# Side-chain changes in a minibinder designed against a galectin

The target is a galectin.

Target sequence: VSFEISNMEMKLGETLKLKGQIQDNRFAINLGRGPDELSLHFNPRFNESVIVCNSKEAGCWGQEHRDDHMCFSQGADVKFTVTFQSEEFKVTLPDGYQLTFPNRLDHSHLSYLSVRGLHISAFKLK

Starting binder sequence: GSKLFPLLIHLGKNEPGEVLIKVNKPITIRYRDHTFTVLKKEDEEEPIVKDDKGDAIISFDPEKGLLTIKVKDDSN

Structure prediction before any mutation:
């Protein structure tokens, strides 16, 4: 974990903006209520050329969503956003492509952010 | 209801980040190998910050509302 915040507030309709430099052959952004309760696990994997999204509930992973739209390059600087909505998360990638992932855990408030494999240089929750 | 406080956080040489935190409820931030606890009490201007390592440089600018945290790994 290169960065983590617990007990923050993210409500429906809010957007997380992130900037950072990719450090590894994969990185992950986790949003939820703790390390064992993730409403969104957003995990680009360069060695597989795929973006994997999932949820984690009570420490158990759900079913993976896989998206082949890889616009990230290992070692690059990136900027992207995550919008939290009642039915889904909307991730806007650097090239403007929008990936969606269902809000399976059906939370209306999130409190946890963690980052792996990415050295953040900016974040803003609004 | 609970009050929210917009906290600006400057970690090392990064751009300042912004999060909303609840007043009177501590948040936990992990940055590098440190764990920080940040608590904004309603009747106090400056948040209370604790560092589990005890060696981070921590300061708060009340005019900007900016909490600055620098750890030894932020510079050579």

All structures and effects on binding described here are computed, and none has been measured.

## 1. I29->Y and R30->N

In the binder's third strand, I29 rests against target I5, while R30 pairs backbones and forms a salt bridge with target E4. The variant is predicted to bind far worse than the starting design, which remains the running best. No reliable bound arrangement emerges. Tyrosine may crowd target I5, and asparagine cannot form the salt bridge, but their effects cannot be separated.

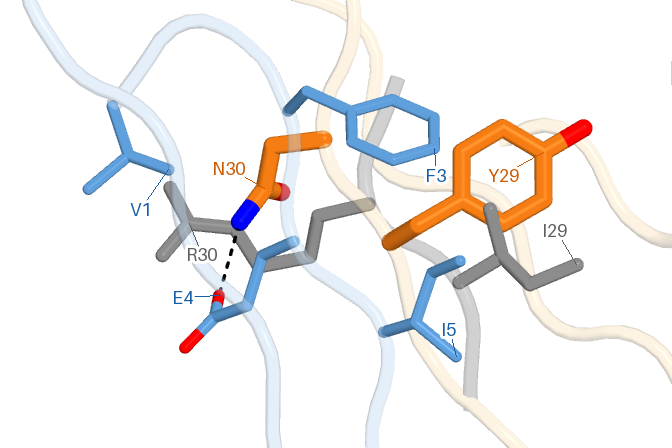
Binder changes I29->Y and R30->N, with old side chains in gray, new ones in orange, and target V1, F3, E4 and I5 in blue. The close-ups each come from a single predicted structure, whose polar contacts are dashed; the discussion ignores those that don't recur across predictions.

## 2. E18->W

Binder E18, in the second strand, makes backbone hydrogen bonds with target F123 and L125 and lies against target K124. With tryptophan here, predicted binding is weaker. The binder's placement becomes uncertain; possibly an acidic side chain suits the neighboring lysine better than a bulky ring does.

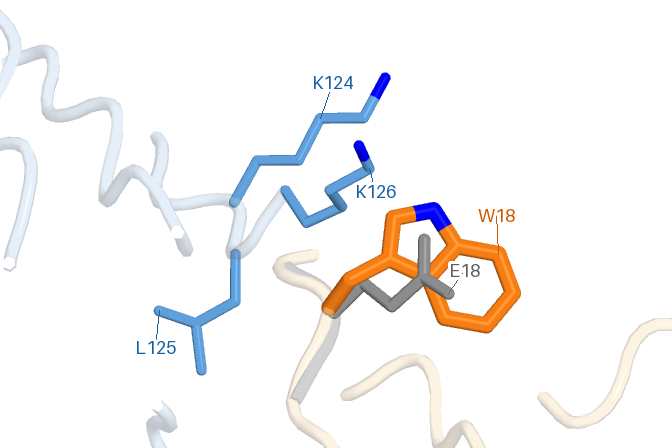
Binder change E18->W beside target K124, L125 and K126.

## 3. K13->N

Asparagine replaces binder K13, a loop residue with no stable target contact. This variant is predicted to bind better and becomes the running best. N13 has no stable contact either, so the contacts do not explain the gain, though asparagine might favor the loop's bound shape.

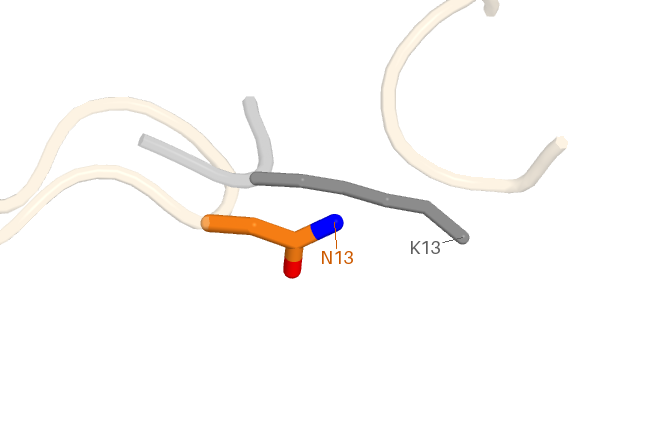
Binder change K13->N, with no target residue near enough to draw.

## 4. L11->M and K22->Y

Binder L11, in the first strand, lies against target F3, and K22, in the second, forms a salt bridge with target E9. The modelled interface deteriorates sharply. M11 still meets target F3, Y22 hydrogen-bonds to target E9, and binder T28 gains a backbone hydrogen bond to target S6. Trading a charge pair for a neutral bond may be costly, although methionine could also contribute.

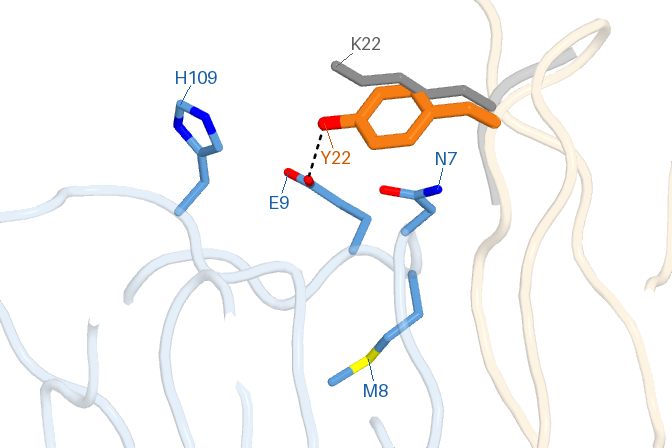
Binder change K22->Y with target N7, M8, E9 and H109.

## 5. N13->K and L20->K

Binder N13, which has no lasting target contact, reverts to lysine, and lysine also replaces L20, whose backbone pairs with target E9 from the second strand. Predicted binding is weaker. K20 preserves the pairing, but binder I29 loses contact with target I5. The reversion undoes an earlier gain and may explain the decline without any harm from K20.

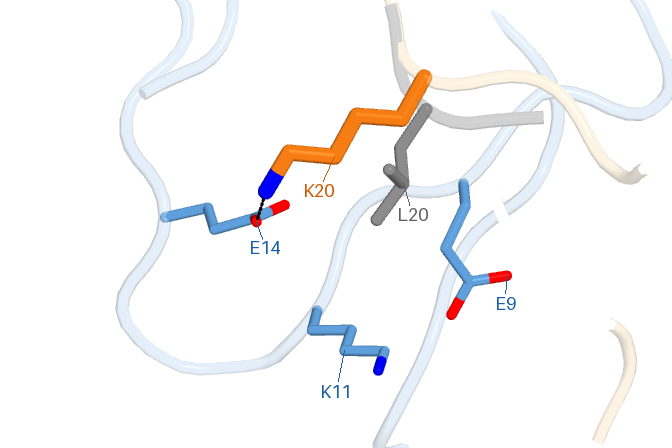
Binder change L20->K near target E9, K11 and E14.

## 6. N14->G and L20->E

Binder loop residue N14 touches target S121, while L20 pairs with the backbone of target E9. The variant is predicted to bind worse. Both new residues only graze those partners, although binder E18 gains a salt bridge with target K124. Repulsion between E20 and target E9 may disturb the pairing, and glycine may loosen the loop.

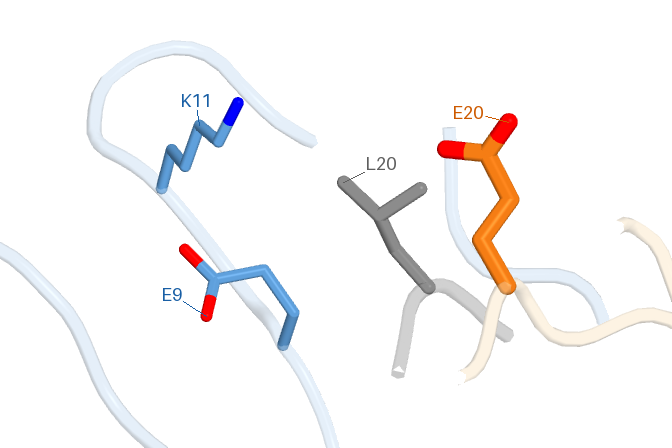
Binder change L20->E near target E9 and K11.

## 7. L11->R and R30->A

These changes replace binder L11, which contacts target F3, and R30, the salt-bridge partner of target E4. Predicted binding is much weaker, and the complex cannot be modelled with confidence. Putting a charge beside the aromatic ring and removing a charge pair are both plausible causes.

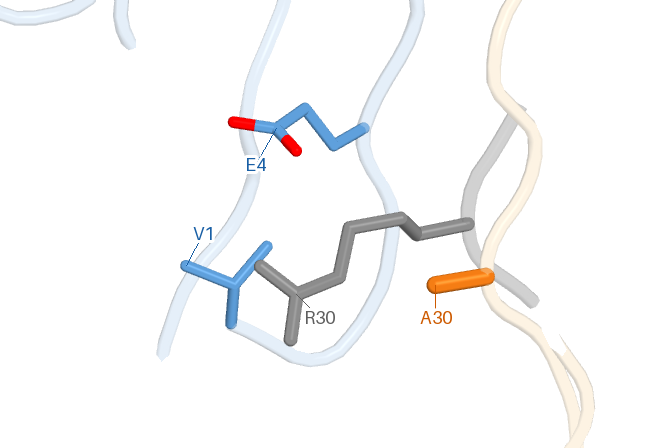
Binder change R30->A with target V1 and E4, the variant superimposed on the earlier design's pose.

## 8. G17->V

Binder G17, in the second strand, only brushes target F123. With valine in its place, the modelled interface deteriorates greatly. No dependable pose remains to show why, but the position may lack room for a side chain or need backbone angles that favor glycine.

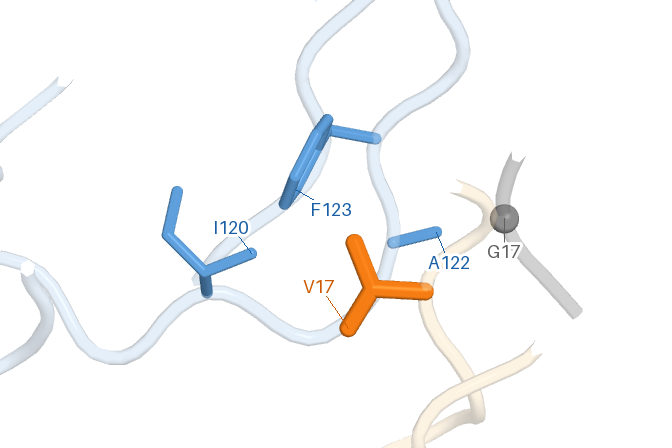
Binder change G17->V with target I120, A122 and F123.

## 9. P26->Q and I27->A

Binder loop residue P26 makes a backbone hydrogen bond to target N7, and I27, in the third strand, leans on the same residue. The variant is predicted to bind far better and becomes the running best, carrying both changes forward with N13.

Q26 keeps the hydrogen bond, while A27 only skims target S6 and N7. Elsewhere, binder L11 moves from target F3 to I120, N14 gains a hydrogen bond to the backbone of target S121, and V19 meets target I5. Binder E15 loses its contacts with target S121 and A122. Removing a rigid proline and a branched side chain may let the strands settle more favorably, though neither change can be credited alone.

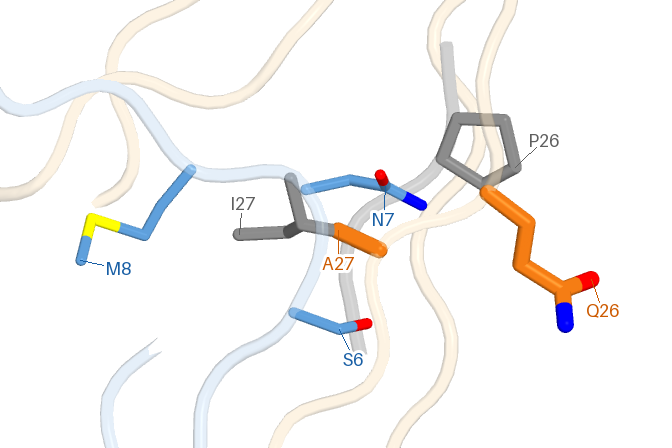
Binder changes P26->Q and I27->A with target S6, N7 and M8.

## 10. V19->E

Binder V19, in the second strand, sits against target I5 and M8. Glutamate makes predicted binding much weaker. The binder shifts, leaving E19 in marginal contact with target L125, while L11 loses target I120 and N14 loses target S121. This hydrophobic patch probably cannot offset the cost of burying a charge.

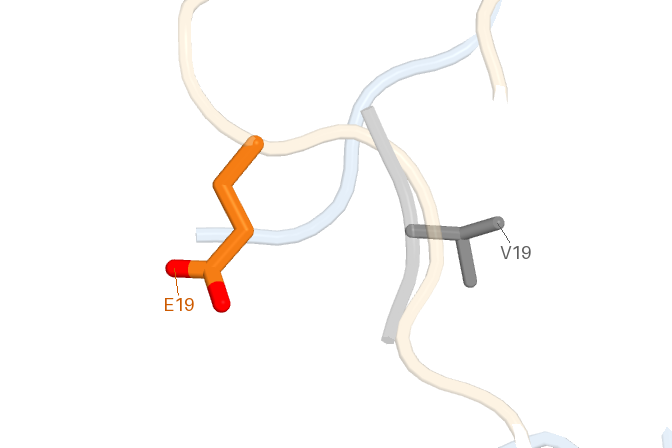
Binder change V19->E, with the old binder superimposed on the new pose and no target residue near enough to draw.

## 11. Q26->S and Y31->S

Binder Q26 makes a backbone hydrogen bond to target N7. Y31, in the third strand, lies against target F3 and H119 and hydrogen-bonds to target H119 and the backbone of target I120. The double-serine variant is predicted to bind far worse and has no trustworthy pose. Serine is too small to supply tyrosine's packing and reach, a likely cause, although Q26->S may share responsibility.

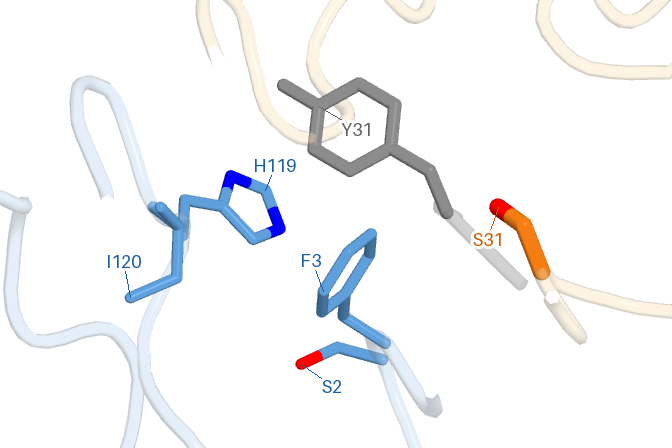
Binder change Y31->S with target S2, F3, H119 and I120.

## 12. L11->Y and A27->H

Binder L11 contacts target I120 and S121, while A27 scarcely reaches target S6 and N7. The modelled interface deteriorates markedly. Y11 has no stable target contact, and H27 rests on target N7. Binder N14 loses its hydrogen bond to target S121, and V19 leaves target I5 and M8. A salt bridge from binder K22 to target E9 and contact between binder I29 and target F3 do not compensate. Either larger ring could disturb how the strands sit.

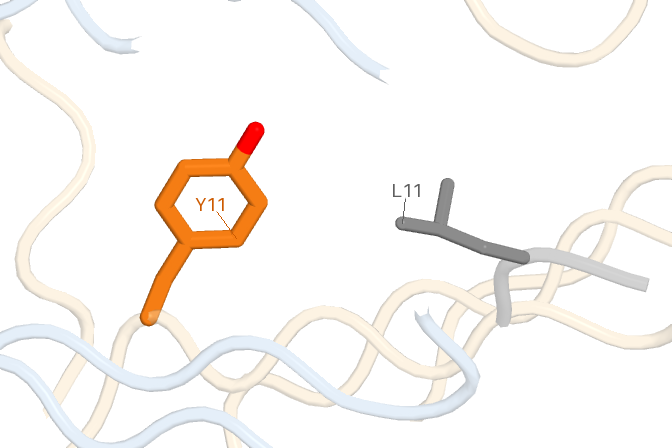
Binder change L11->Y, with the old binder overlaid on the new pose and no target residue close enough to show.

## 13. N14->I

Binder N14 touches target S121 and hydrogen-bonds to its backbone. Predicted binding is far weaker with isoleucine. I14 lies against target I120 and F123, while binder L11 and I9 lose those respective partners and V19 loses target M8. Binder L11 returns to target F3, and E15 to target S121 and A122. Isoleucine lacks a hydrogen-bonding side chain and appears to compete for surface the binder already covers.

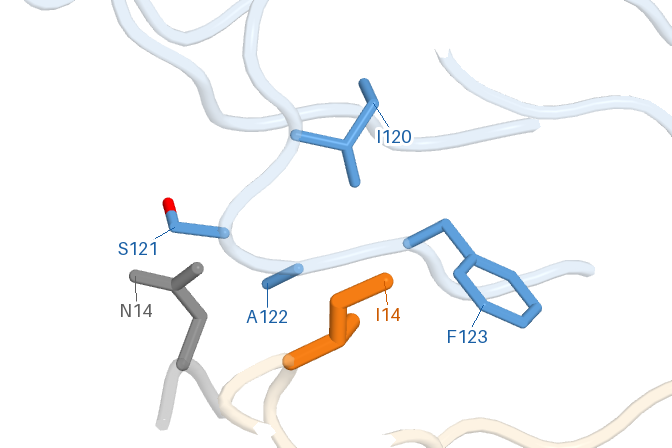
Binder change N14->I with target I120, S121, A122 and F123, the old binder overlaid on the new pose.

## 14. I29->T

Threonine replaces binder I29, which rests on target I5. The variant is predicted to bind much worse, with no reliable placement on the target. Threonine keeps the branching but is smaller and polar, suggesting that this position needs hydrophobic packing.

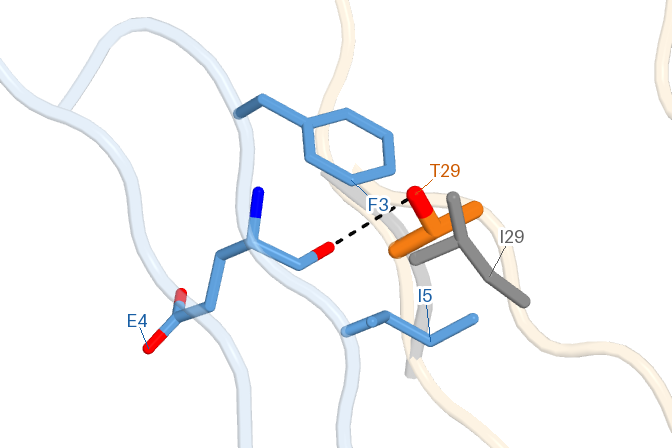
Binder change I29->T with target F3, E4 and I5.

## 15. L11->I

Binder L11, in contact with target I120 and S121, is exchanged for its isomer. The modelled interface deteriorates substantially. I11 meets target F3 instead, and binder V19 trades target I5 for F123. Binder I9 loses target F123, and N14 loses its hydrogen bond to target S121. Shape seems to matter beyond hydrophobicity, since isoleucine differs only in branching closer to the backbone.

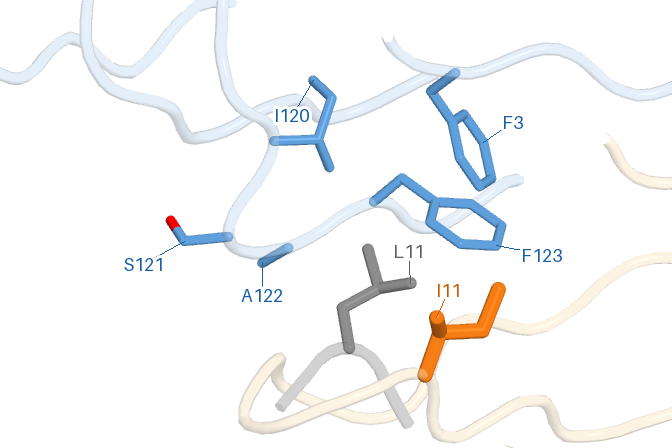
Binder change L11->I with target F3, I120, S121, A122 and F123.

## 16. K25->E and A27->R

Binder loop residue K25 lies along target N7, and A27 lightly touches target S6 and N7. Predicted binding is far weaker. The bound arrangement is too uncertain to explain this, but arginine may be too large here, or the charge reversal may unsettle the loop.

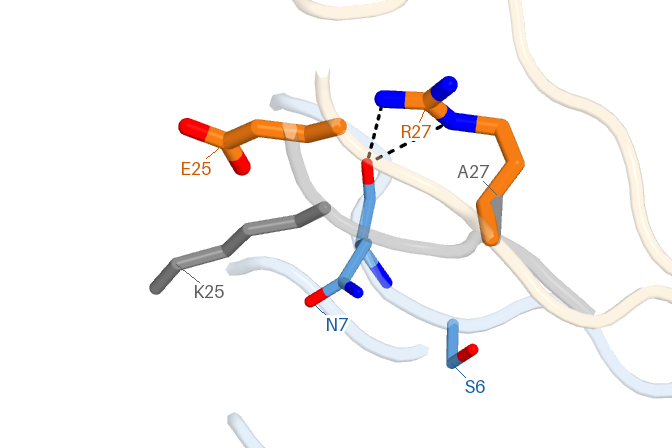
Binder changes K25->E and A27->R with target S6 and N7.

## 17. N14->G and Q26->N

Binder N14 hydrogen-bonds to the backbone of target S121, and the backbone of Q26 bonds to target N7. This variant is predicted to bind much worse. N26 retains its bond, but G14 makes no lasting contact. Binder I9, L11 and V19 lose target F123, I120 and M8, respectively, although E18 and V19 gain contacts with target F123. Losing the asparagine at position 14 plausibly loosens nearby packing, but that change is not isolated.

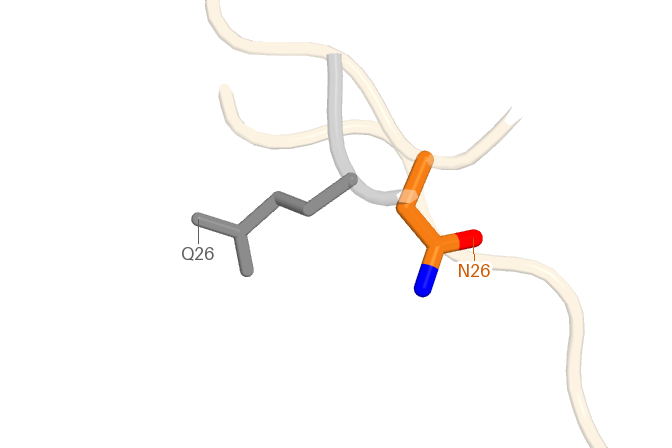
Binder change Q26->N, with no target residue within drawing range.

## 18. I9->K and G17->W

Binder I9, in the first strand, packs against target F123, which G17 only grazes. The modelled interface deteriorates severely, leaving no credible pose. Lysine brings charge to a hydrophobic contact, and tryptophan adds bulk where valine is already unfavorable; either could be enough.

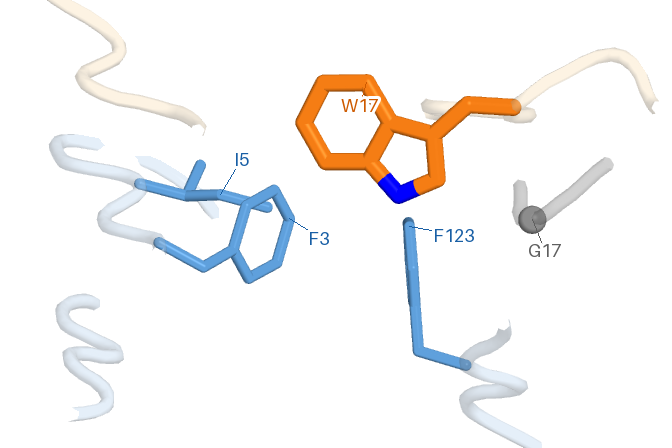
Binder change G17->W with target F3, I5 and F123, the variant superimposed on the earlier design's pose.

## 19. L4->M

Binder L4, in the first strand, lies against target E9. Predicted binding is essentially unchanged with methionine, and the running best keeps leucine. M4 makes the same contact, suggesting that either nonpolar side chain can serve.

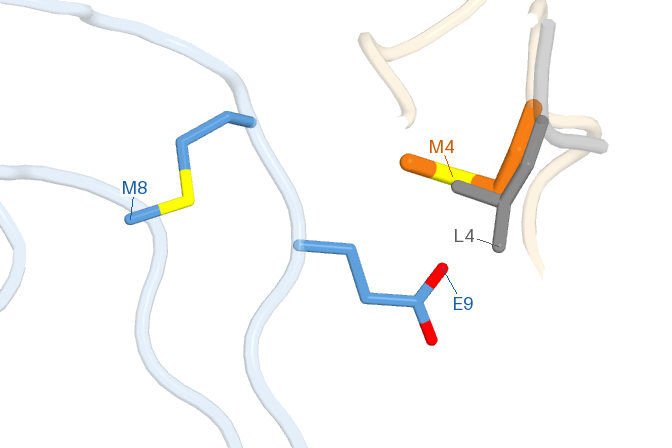
Binder change L4->M with target M8 and E9.

## The final design and what the target favors

The best design overall is variant 9, which carries K13->N, P26->Q and I27->A. It has a confidently modelled interface and is predicted to bind far better than the start.

Final binder sequence: GSKLFPLLIHLGNNEPGEVLIKVNKQATIRYRDHTFTVLKKEDEEEPIVKDDKGDAIISFDPEKGLLTIKVKDDSN

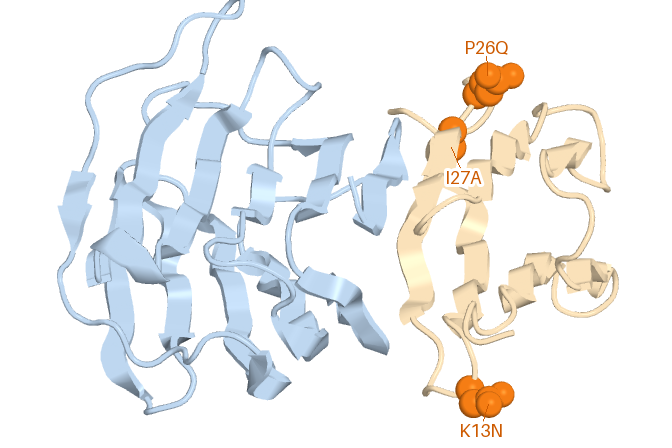
The final complex, with the target in pale blue, the binder in pale orange, and side chains that differ from the start as orange spheres.

The predictions favor a binder that makes backbone hydrogen bonds along target S2 to E9, through binder positions 20, 22, 26, 28, 30 and 32, supported by closely fitted aliphatic side chains. Binder I9 covers target F123, L11 meets target I120, V19 lies on target I5 and M8, and I29 also contacts target I5. Charge at position 19, polarity at 29 and even isoleucine at 11 are each strongly disfavored, whereas position 4 accepts methionine.

Around this core, the predictions favor asparagine at binder positions 13 and 14, the latter bonding to the backbone of target S121, along with glycine at 17 and glutamate over tryptophan at 18. With less certainty, because the evidence comes from paired changes, they support binder R30 opposite target E4, Y31 against target F3 and H119, and Q26 together with a small residue at 27. They argue against adding bulk or hydrophobic contacts at the expense of the existing packing and hydrogen bonds.